The target is an HTH merR-type domain-containing protein from Desulfobacterales, and the sequence shown may be one domain of it. Its largely helical site mixes aromatic and aliphatic side chains with acidic and basic ones, so a binder faces the problem of covering nonpolar surface without burying charges unpaired. All structures and reported effects come from computational prediction, not measurement.

Target sequence: MNIQDYSIGDTAKFSGASMKQIRNWEAKGYIPTADRVVSGDRSYRRFNLKQLELITSIKNLLDEGYTLPAAAEKAASEMR

Starting sequence of the 68-residue minibinder: MEEIYEAARRGNYRKTKSAVFFYLVRTGDVGIIERVKRRMSPEDRRKFEALLEELRDMLEAVIRRHAQ

A model of the two together, with the target as the first chain:
């Protein structure tokens, strides 16, 4: 098992963001589209370490009072 | 490294938890856990430990990978 292959549940638990927030951020383009892994009839999101770090940074900045667009831009810039 | 210890000293146990995790993924140096705990108050240490327990499976997987 790839230890850098995190489920949306693990990503939410680690970052403090809800699964709904993570899906919303992906849909709005604030985070990269997650890879999908097919298991049975379902497709599951898979997050790597950089995505985990980005999502965590966005959540921390939101908690500090940044708007989502500002938090996303700032988090991405700090990781480059 | 100093940023991790500074977060621990300031009582920012959530930031410390995240920094420790990413450090462990890069290095496998489990000694970081005790080093950050030494810089925390007893109360912050307990909260930090509770966060690590929540992440037990993720932490064990990282540690296991480095032990191979």
């Amino acid at each position: 098992m790839n230890i850098q292959d995190y489920s949306i549940g693990d990503t939410a638990k680690f970052s403090g963001a809800s699964m709904k927030q993570i899906r919303n951020w992906e849909a709005k383009g604030y985070i990269p589209t997650a890879d999908r892994v097919v298991s049975g009839d379902r497709s599951y999101r898979r997050f790597n370490l950089k995505q985990l770090e980005l999502i965590t940074s966005i959540k921390n900045l939101l908690d500090e009072g940044y708007t989502l667009p500002a938090a996303a831009e700032k988090a991405a810039s700090e990781m480059r | 490294m100093e940023e991790i210890y500074e977060a621990a000293r300031r009582g920012n146990y959530r930031k410390t938890k995240s920094a420790v995790f990413f450090y462990l993924v890069r290095t496998g140096d489990v000694g970081i856990i005790e080093r950050v705990k030494r810089r925390m108050s007893p109360e912050d240490r307990r909260k930090f430990e509770a966060l690590l327990e929540e992440l037990r499976d993720m932490l064990e997987a990282v540690i296991r990978r480095h032990a191979q």

The binder begins with helices 2 and 4 against the target. From helix 2, Ser18, Phe21 and Phe22 contact target Phe14, and Lys17 hydrogen-bonds to its backbone. Phe21 also reaches target Tyr6, Phe22 reaches Leu49, Leu52 and Glu53, and Val25 meets Leu49. From helix 4, Leu55 and Met58 also contact target Phe14, while Ala61 and Arg65 lie against target Ile3.

Each mutant is made from, and compared with, the parent sequence, meaning the best design so far. All substitutions are in the binder.

## Mutant 1

With Phe21Leu, Phe22Trp and Leu55Phe in the binder, the predicted verdict on binding is much worse. All three original side chains contact target Phe14, and the mutant has no reliably modelled placement. Reshaping them together may spoil the fit around that ring, but no single substitution can be blamed.

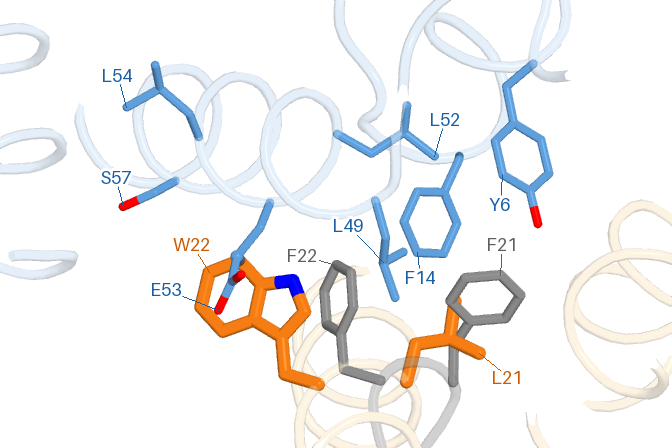
Phe22Trp and Phe21Leu near target Tyr6, Phe14, Leu49, Leu52 and Glu53, with old side chains gray, new ones orange and target residues blue. Here and below, any dashes link polar atoms that lie close in one sampled model; the description keeps to bonds found in a majority of the models.

## Mutant 2

For Lys17Tyr, Phe22Tyr and Arg65Asn, the predicted consequence is that binding worsens greatly. The substitutions affect the hydrogen bond to the backbone of target Phe14, the packing beside Leu49 and Leu52, and the contact with Ile3, respectively. The modelled complex is too uncertain to show which matters.

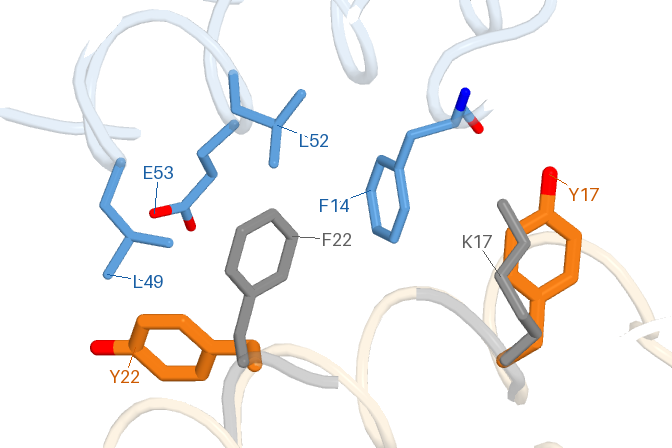
Phe22Tyr and Lys17Tyr, overlaid on the parent's pose, with target Phe14, Leu49, Leu52 and Glu53.

## Mutant 3

Following Ser41Lys, Leu59Phe and Arg65Phe, the complex is predicted to be more stable. Phe65 retains the contact that arginine makes with target Ile3, and a nonpolar ring plausibly suits that aliphatic partner better. Phe59 grazes target Phe14, whereas Leu59 has no persistent contact. Loop position 41 makes no lasting contact before or after.

Elsewhere, binder Arg14 gains a salt bridge to target Asp63, binder Glu54 meets target Lys13, and binder Phe21 replaces Phe22 on target Leu49. Binder Ser18 loses its packing on target Phe14. This comparison cannot divide the credit, and all three substitutions enter the parent sequence.

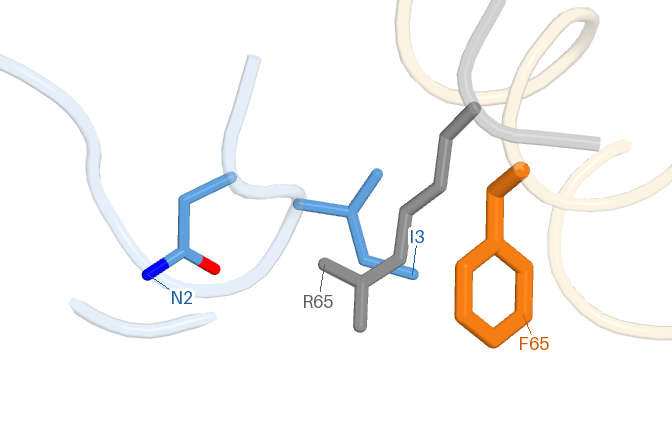
Arg65Phe beside target Asn2 and Ile3.

## Mutant 4

It seems from the prediction that the Met58Trp mutant binds far less strongly than the parent sequence. Met58, in helix 4, fits among target Tyr6, Phe14 and Leu52. Tryptophan keeps Phe14 and reaches Met1 but gives up the others. Binder Phe22 also leaves target Phe14, and binder Lys17 loses its backbone hydrogen bond. Despite some new helix 2 contacts, a rigid ring appears to fit poorly where a flexible chain sat.

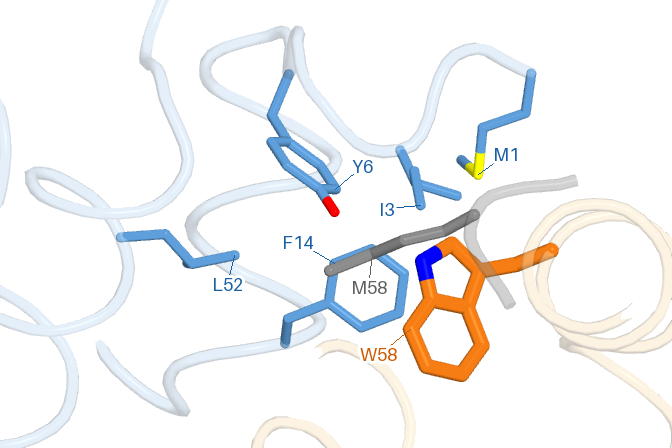
Met58Trp with target Met1, Ile3, Tyr6, Phe14 and Leu52.

## Mutant 5

The Arg14Gln, Phe21Val mutant probably binds much less strongly, according to the prediction. In the parent, binder Arg14 pairs with target Asp63 and hydrogen-bonds to the backbone of Ser15, although it lies near the like charge of Lys59. Binder Phe21 covers target Phe14, Leu49 and Leu52. No dependable arrangement emerges for the mutant, which could reflect the lost charge, the lost ring or both.

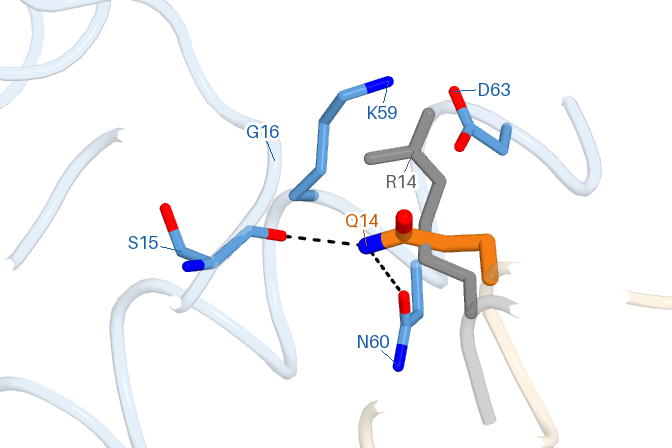
Arg14Gln with target Ser15, Gly16, Lys59, Asn60 and Asp63.

## Mutant 6

With Arg14Lys, Phe22Tyr and Val62Ala, the predicted verdict is worse binding. Binder Lys14 preserves the salt bridge to target Asp63 but not arginine's backbone hydrogen bond or packing. Tyr22 keeps target Phe14 and Glu53 and trades Leu52 for Leu49, which binder Phe21 releases. Position 62 only brushes target Ile3 with either side chain. Preserving the charge pair is apparently not enough to offset these changes.

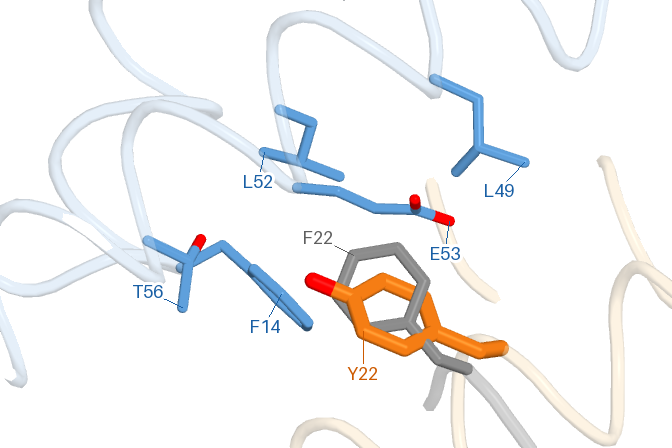
Phe22Tyr with target Phe14, Leu49, Leu52, Glu53 and Thr56.

## Mutant 7

For Arg14Asn and Glu54Trp, the computed consequence is that binding worsens. Binder Asn14 keeps only a hydrogen bond to target Asp63. Trp54 still lies against target Lys13 but cannot form glutamate's salt bridge with it. Each substitution removes a charge pair, and either could contribute to the decline.

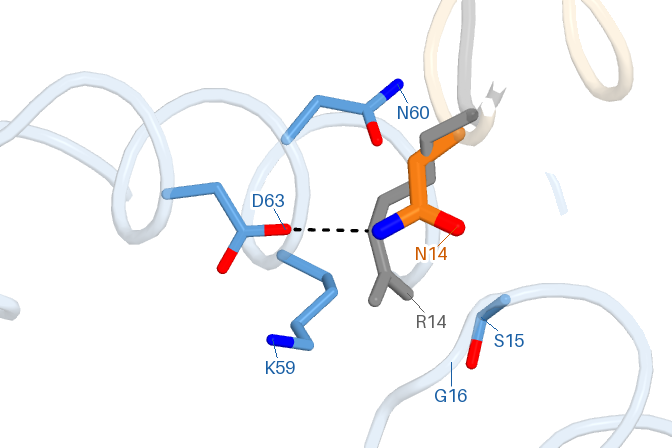
Arg14Asn with target Ser15, Gly16, Lys59, Asn60 and Asp63.

## Mutant 8

Following Phe21Val, Leu55Gln and Ala61Met, the complex is predicted to be far less stable. In the parent, Phe21 and Leu55 both contact target Phe14, and Ala61 sits against target Met1. The mutant cannot be placed with confidence. It shares Phe21Val with mutant 5, which suggests that valine is too short here, though neither mutant tests it alone.

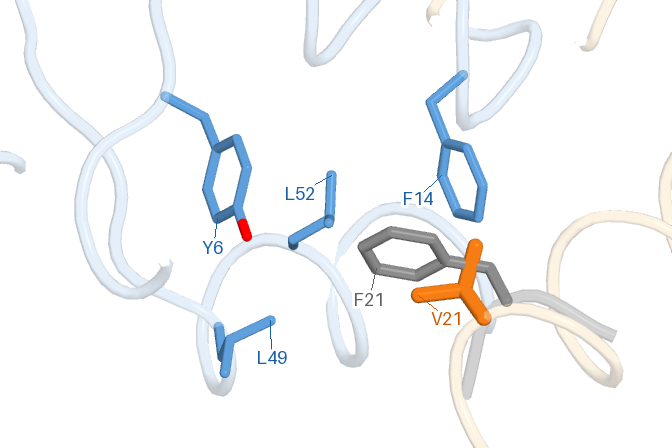
Phe21Val, overlaid on the parent's pose, with target Tyr6, Phe14, Leu49 and Leu52.

## Mutant 9

The Leu55Lys mutant seems, by prediction, to bind far less strongly than the parent sequence. Leu55 rests against target Asp10, Lys13 and Phe14. With lysine, the binder adopts a different pose, in which the new side chain merely skims target Asn60. A charge may be costly to accommodate beside the ring of target Phe14.

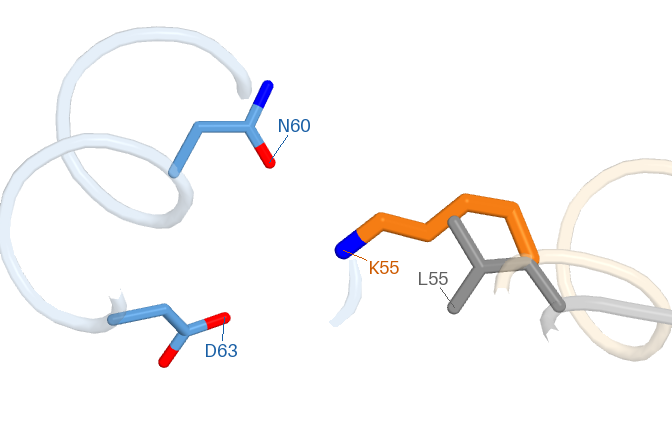
Leu55Lys, with the parent binder overlaid on the new pose, near target Asn60 and Asp63.

## Mutant 10

The Phe65Gly mutant is expected to bind much less strongly. Removing the ring abolishes this position's contact with target Ile3, and target Leu49 passes from binder Phe21 back to Phe22. The end of helix 4 probably needs a side chain to anchor it, and glycine may also weaken the helix itself.

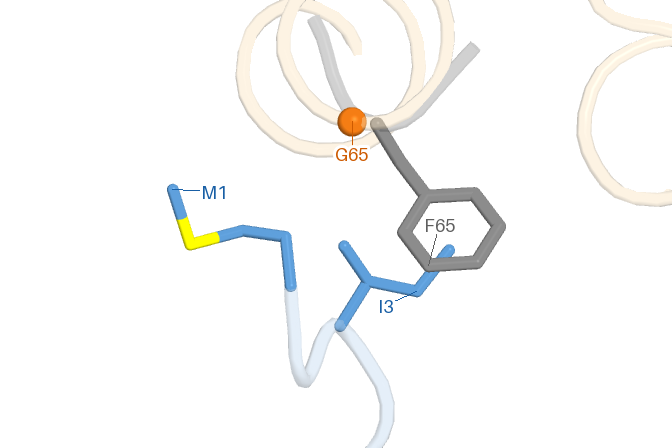
Phe65Gly beside target Met1 and Ile3.

## Mutant 11

With Ser18Thr and Leu55Asn, the predicted verdict is improved binding. Ser18 only grazes target Phe14, Thr56 and Asn60, whereas threonine, with its extra methyl group, packs against Thr56. The short, neutral Asn55 stays on target Phe14 but withdraws from Asp10 and Lys13.

Binder Lys15 gains a salt bridge to target Glu64, and binder Lys17 now packs against target Phe14. The salt bridges from binder Arg14 to target Asp63 and binder Glu54 to target Lys13 disappear, so neither seems indispensable. Both substitutions join the parent sequence, their separate contributions unresolved.

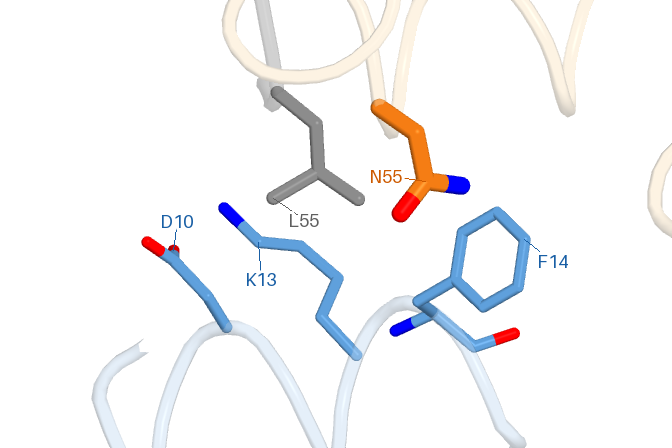
Leu55Asn with target Asp10, Lys13 and Phe14.

## Mutant 12

For Lys17Ala, the predicted consequence is that binding improves. Alanine gives up both the packing on target Phe14 and the hydrogen bond to its backbone. Binder Arg14, a helical turn away, now hydrogen-bonds to the backbones of target Lys13 and Phe14 and lies against Gly16. Trimming the lysine may make room for arginine, whose guanidinium group can engage neighbouring carbonyls together. Ala17 is carried forward.

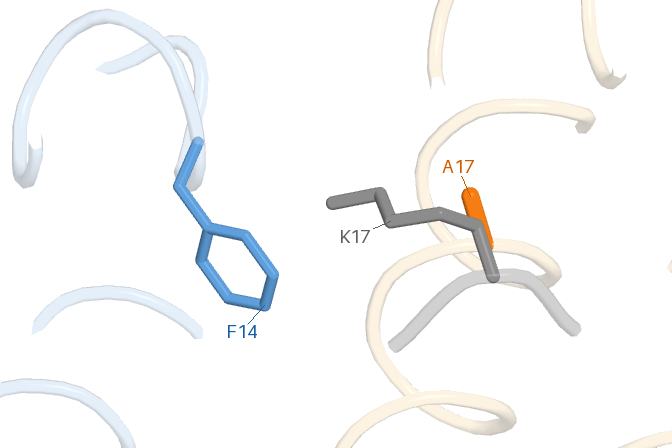
Lys17Ala beside target Phe14.

## Mutant 13

Following Lys15Arg and Met58His, the modelled complex is far less stable. Binder Arg15 loses lysine's salt bridge to target Glu64 and hardly reaches Asn60. His58 keeps target Met1 and Tyr6 and hydrogen-bonds to Asp10, but leaves Phe14 and Leu52. Binder Phe21 also loses target Leu52. The new polar bond seems a poor exchange for the lost packing and charge pair.

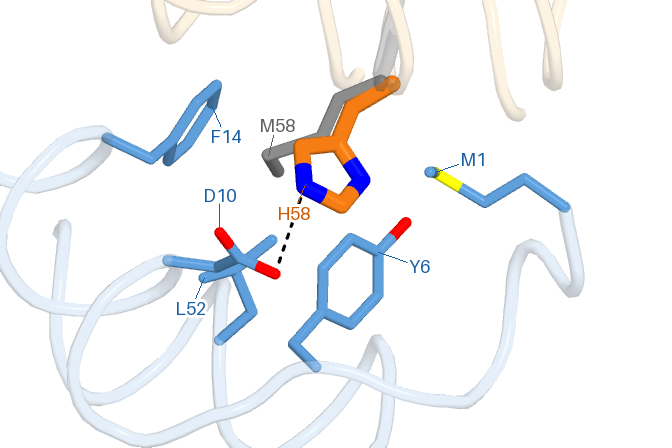
Met58His with target Met1, Tyr6, Asp10, Phe14 and Leu52.

## Mutant 14

It seems from the prediction that the Asn55Glu mutant binds less strongly than the parent sequence. Glutamate retains target Phe14 and reaches Lys13, without forming a salt bridge. Binder Thr18 gains a hydrogen bond to target Asn60, but binder Phe21 and Met58 leave target Leu52, and binder Phe59 leaves target Phe14. Taken with Leu55Lys, this suggests that either charge at position 55 disturbs the surrounding fit.

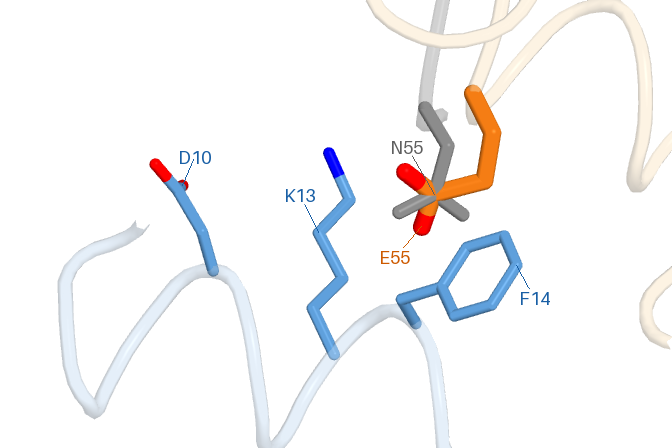
Asn55Glu with target Asp10, Lys13 and Phe14.

## Mutant 15

The Arg14Gln, Phe22Ile mutant probably binds much less strongly, as modelled. Binder Gln14 loses arginine's backbone hydrogen bonds and only just reaches target Asn60. Ile22 contacts target Leu49 and Glu53 but no longer spans Phe14, Leu52 and Thr56. The binder's Lys15 salt bridge and its Met58 contact with target Leu52 also go. Both polar anchoring and central packing suffer, so the cause may be shared.

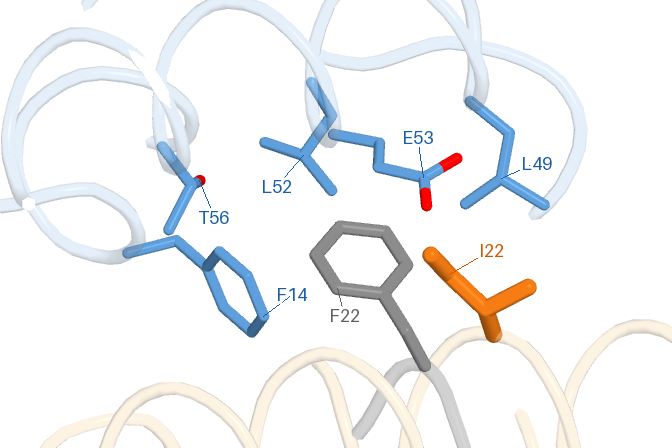
Phe22Ile with target Phe14, Leu49, Leu52, Glu53 and Thr56.

## Mutant 16

With Phe22Tyr, Glu54Met and Asp57Gln, the predicted verdict on binding is much worse. Tyr22 hydrogen-bonds to the backbones of target Leu49 and Glu53 but loses Leu52 and Thr56. Met54 has only a marginal contact with target Lys13, and Gln57 lacks aspartate's contact with target Met1. Binder Phe21 and Met58 also leave target Leu52. Satisfying the hydroxyl may pull the ring out of position, although the helix 4 substitutions could matter too.

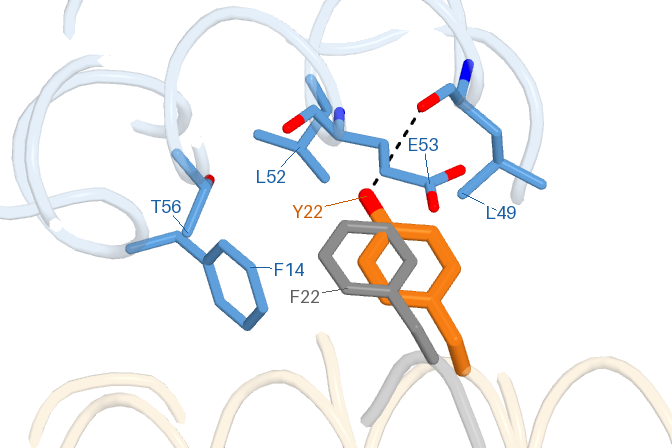
Phe22Tyr among target Phe14, Leu49, Leu52, Glu53 and Thr56.

## Mutant 17

For Phe21Leu and Phe22Arg, the computed consequence is that binding worsens greatly. Leu21 keeps target Phe14 but shifts from Leu52 to Leu49. Arg22 forms a salt bridge with target Glu53 while abandoning Phe14, Leu52 and Thr56. Binder Arg14 loses its hydrogen bond to target Lys13, and binder Lys15 its salt bridge. The new charge pair and scattered new contacts apparently cannot compensate for removing both rings.

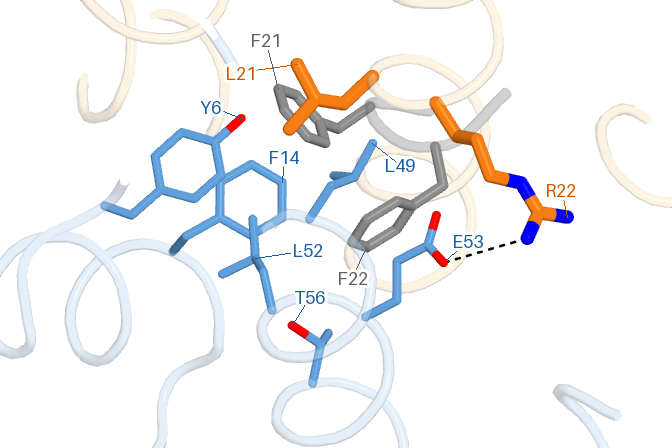
Phe22Arg and Phe21Leu with target Tyr6, Phe14, Leu49, Leu52, Glu53 and Thr56.

## Mutant 18

Following Phe65Arg, the complex is predicted to be less stable. The restored arginine makes no lasting contact, whereas phenylalanine rests on target Ile3. Binder Phe21 and Met58 also lose target Leu52. This isolated reversal supports a contribution from Phe65 to the gain in mutant 3, probably through nonpolar packing.

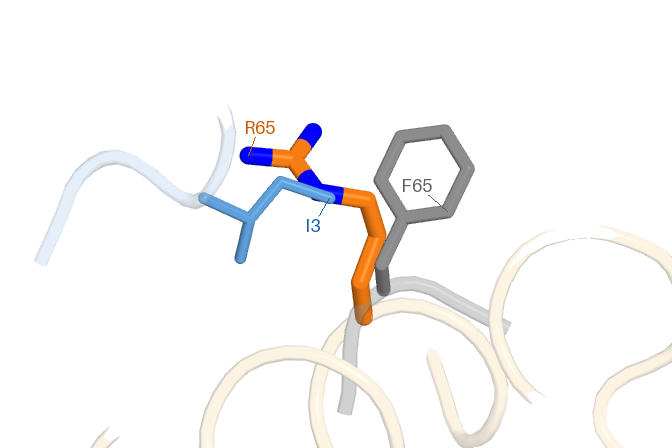
Phe65Arg beside target Ile3.

## The final design and what the target favors

The best design is mutant 12, which carries Lys17Ala, Ser18Thr, Ser41Lys, Leu55Asn, Leu59Phe and Arg65Phe. Its interface is modelled with confidence, and its predicted binding is far better than that of the starting design.

Final sequence: MEEIYEAARRGNYRKTATAVFFYLVRTGDVGIIERVKRRMKPEDRRKFEALLEENRDMFEAVIRFHAQ

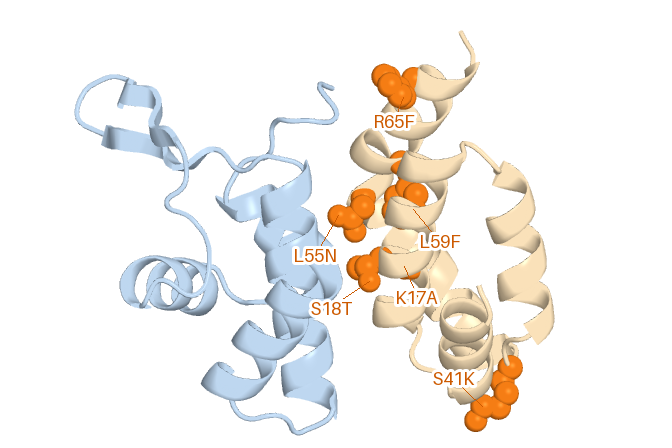
The whole final complex, with the target pale blue, the binder pale orange and side chains that differ from the start as orange spheres.

The predictions favor a largely nonpolar enclosure of target Phe14, formed by binder Thr18, Phe21, Phe22, Asn55, Met58 and Phe59. Phe21, Phe22 and Met58 also cover target Leu52, a contact that many poorer mutants lose. Phenylalanine appears preferable at binder positions 21 and 22, although every replacement there comes with other substitutions. Position 58 favors flexible methionine, position 55 an uncharged side chain such as asparagine, and position 65 a large nonpolar one against target Ile3.

At the polar edge, the predictions favor arginine at binder position 14, bonded to the target backbone, with a small residue at 17. Binder Lys15 pairs with target Glu64, though its value is not tested alone. The choices to avoid are a ring at position 58, a charge at 55, glycine or arginine at 65, and new hydrogen bonds or salt bridges that come at the expense of packing on target Phe14 and Leu52.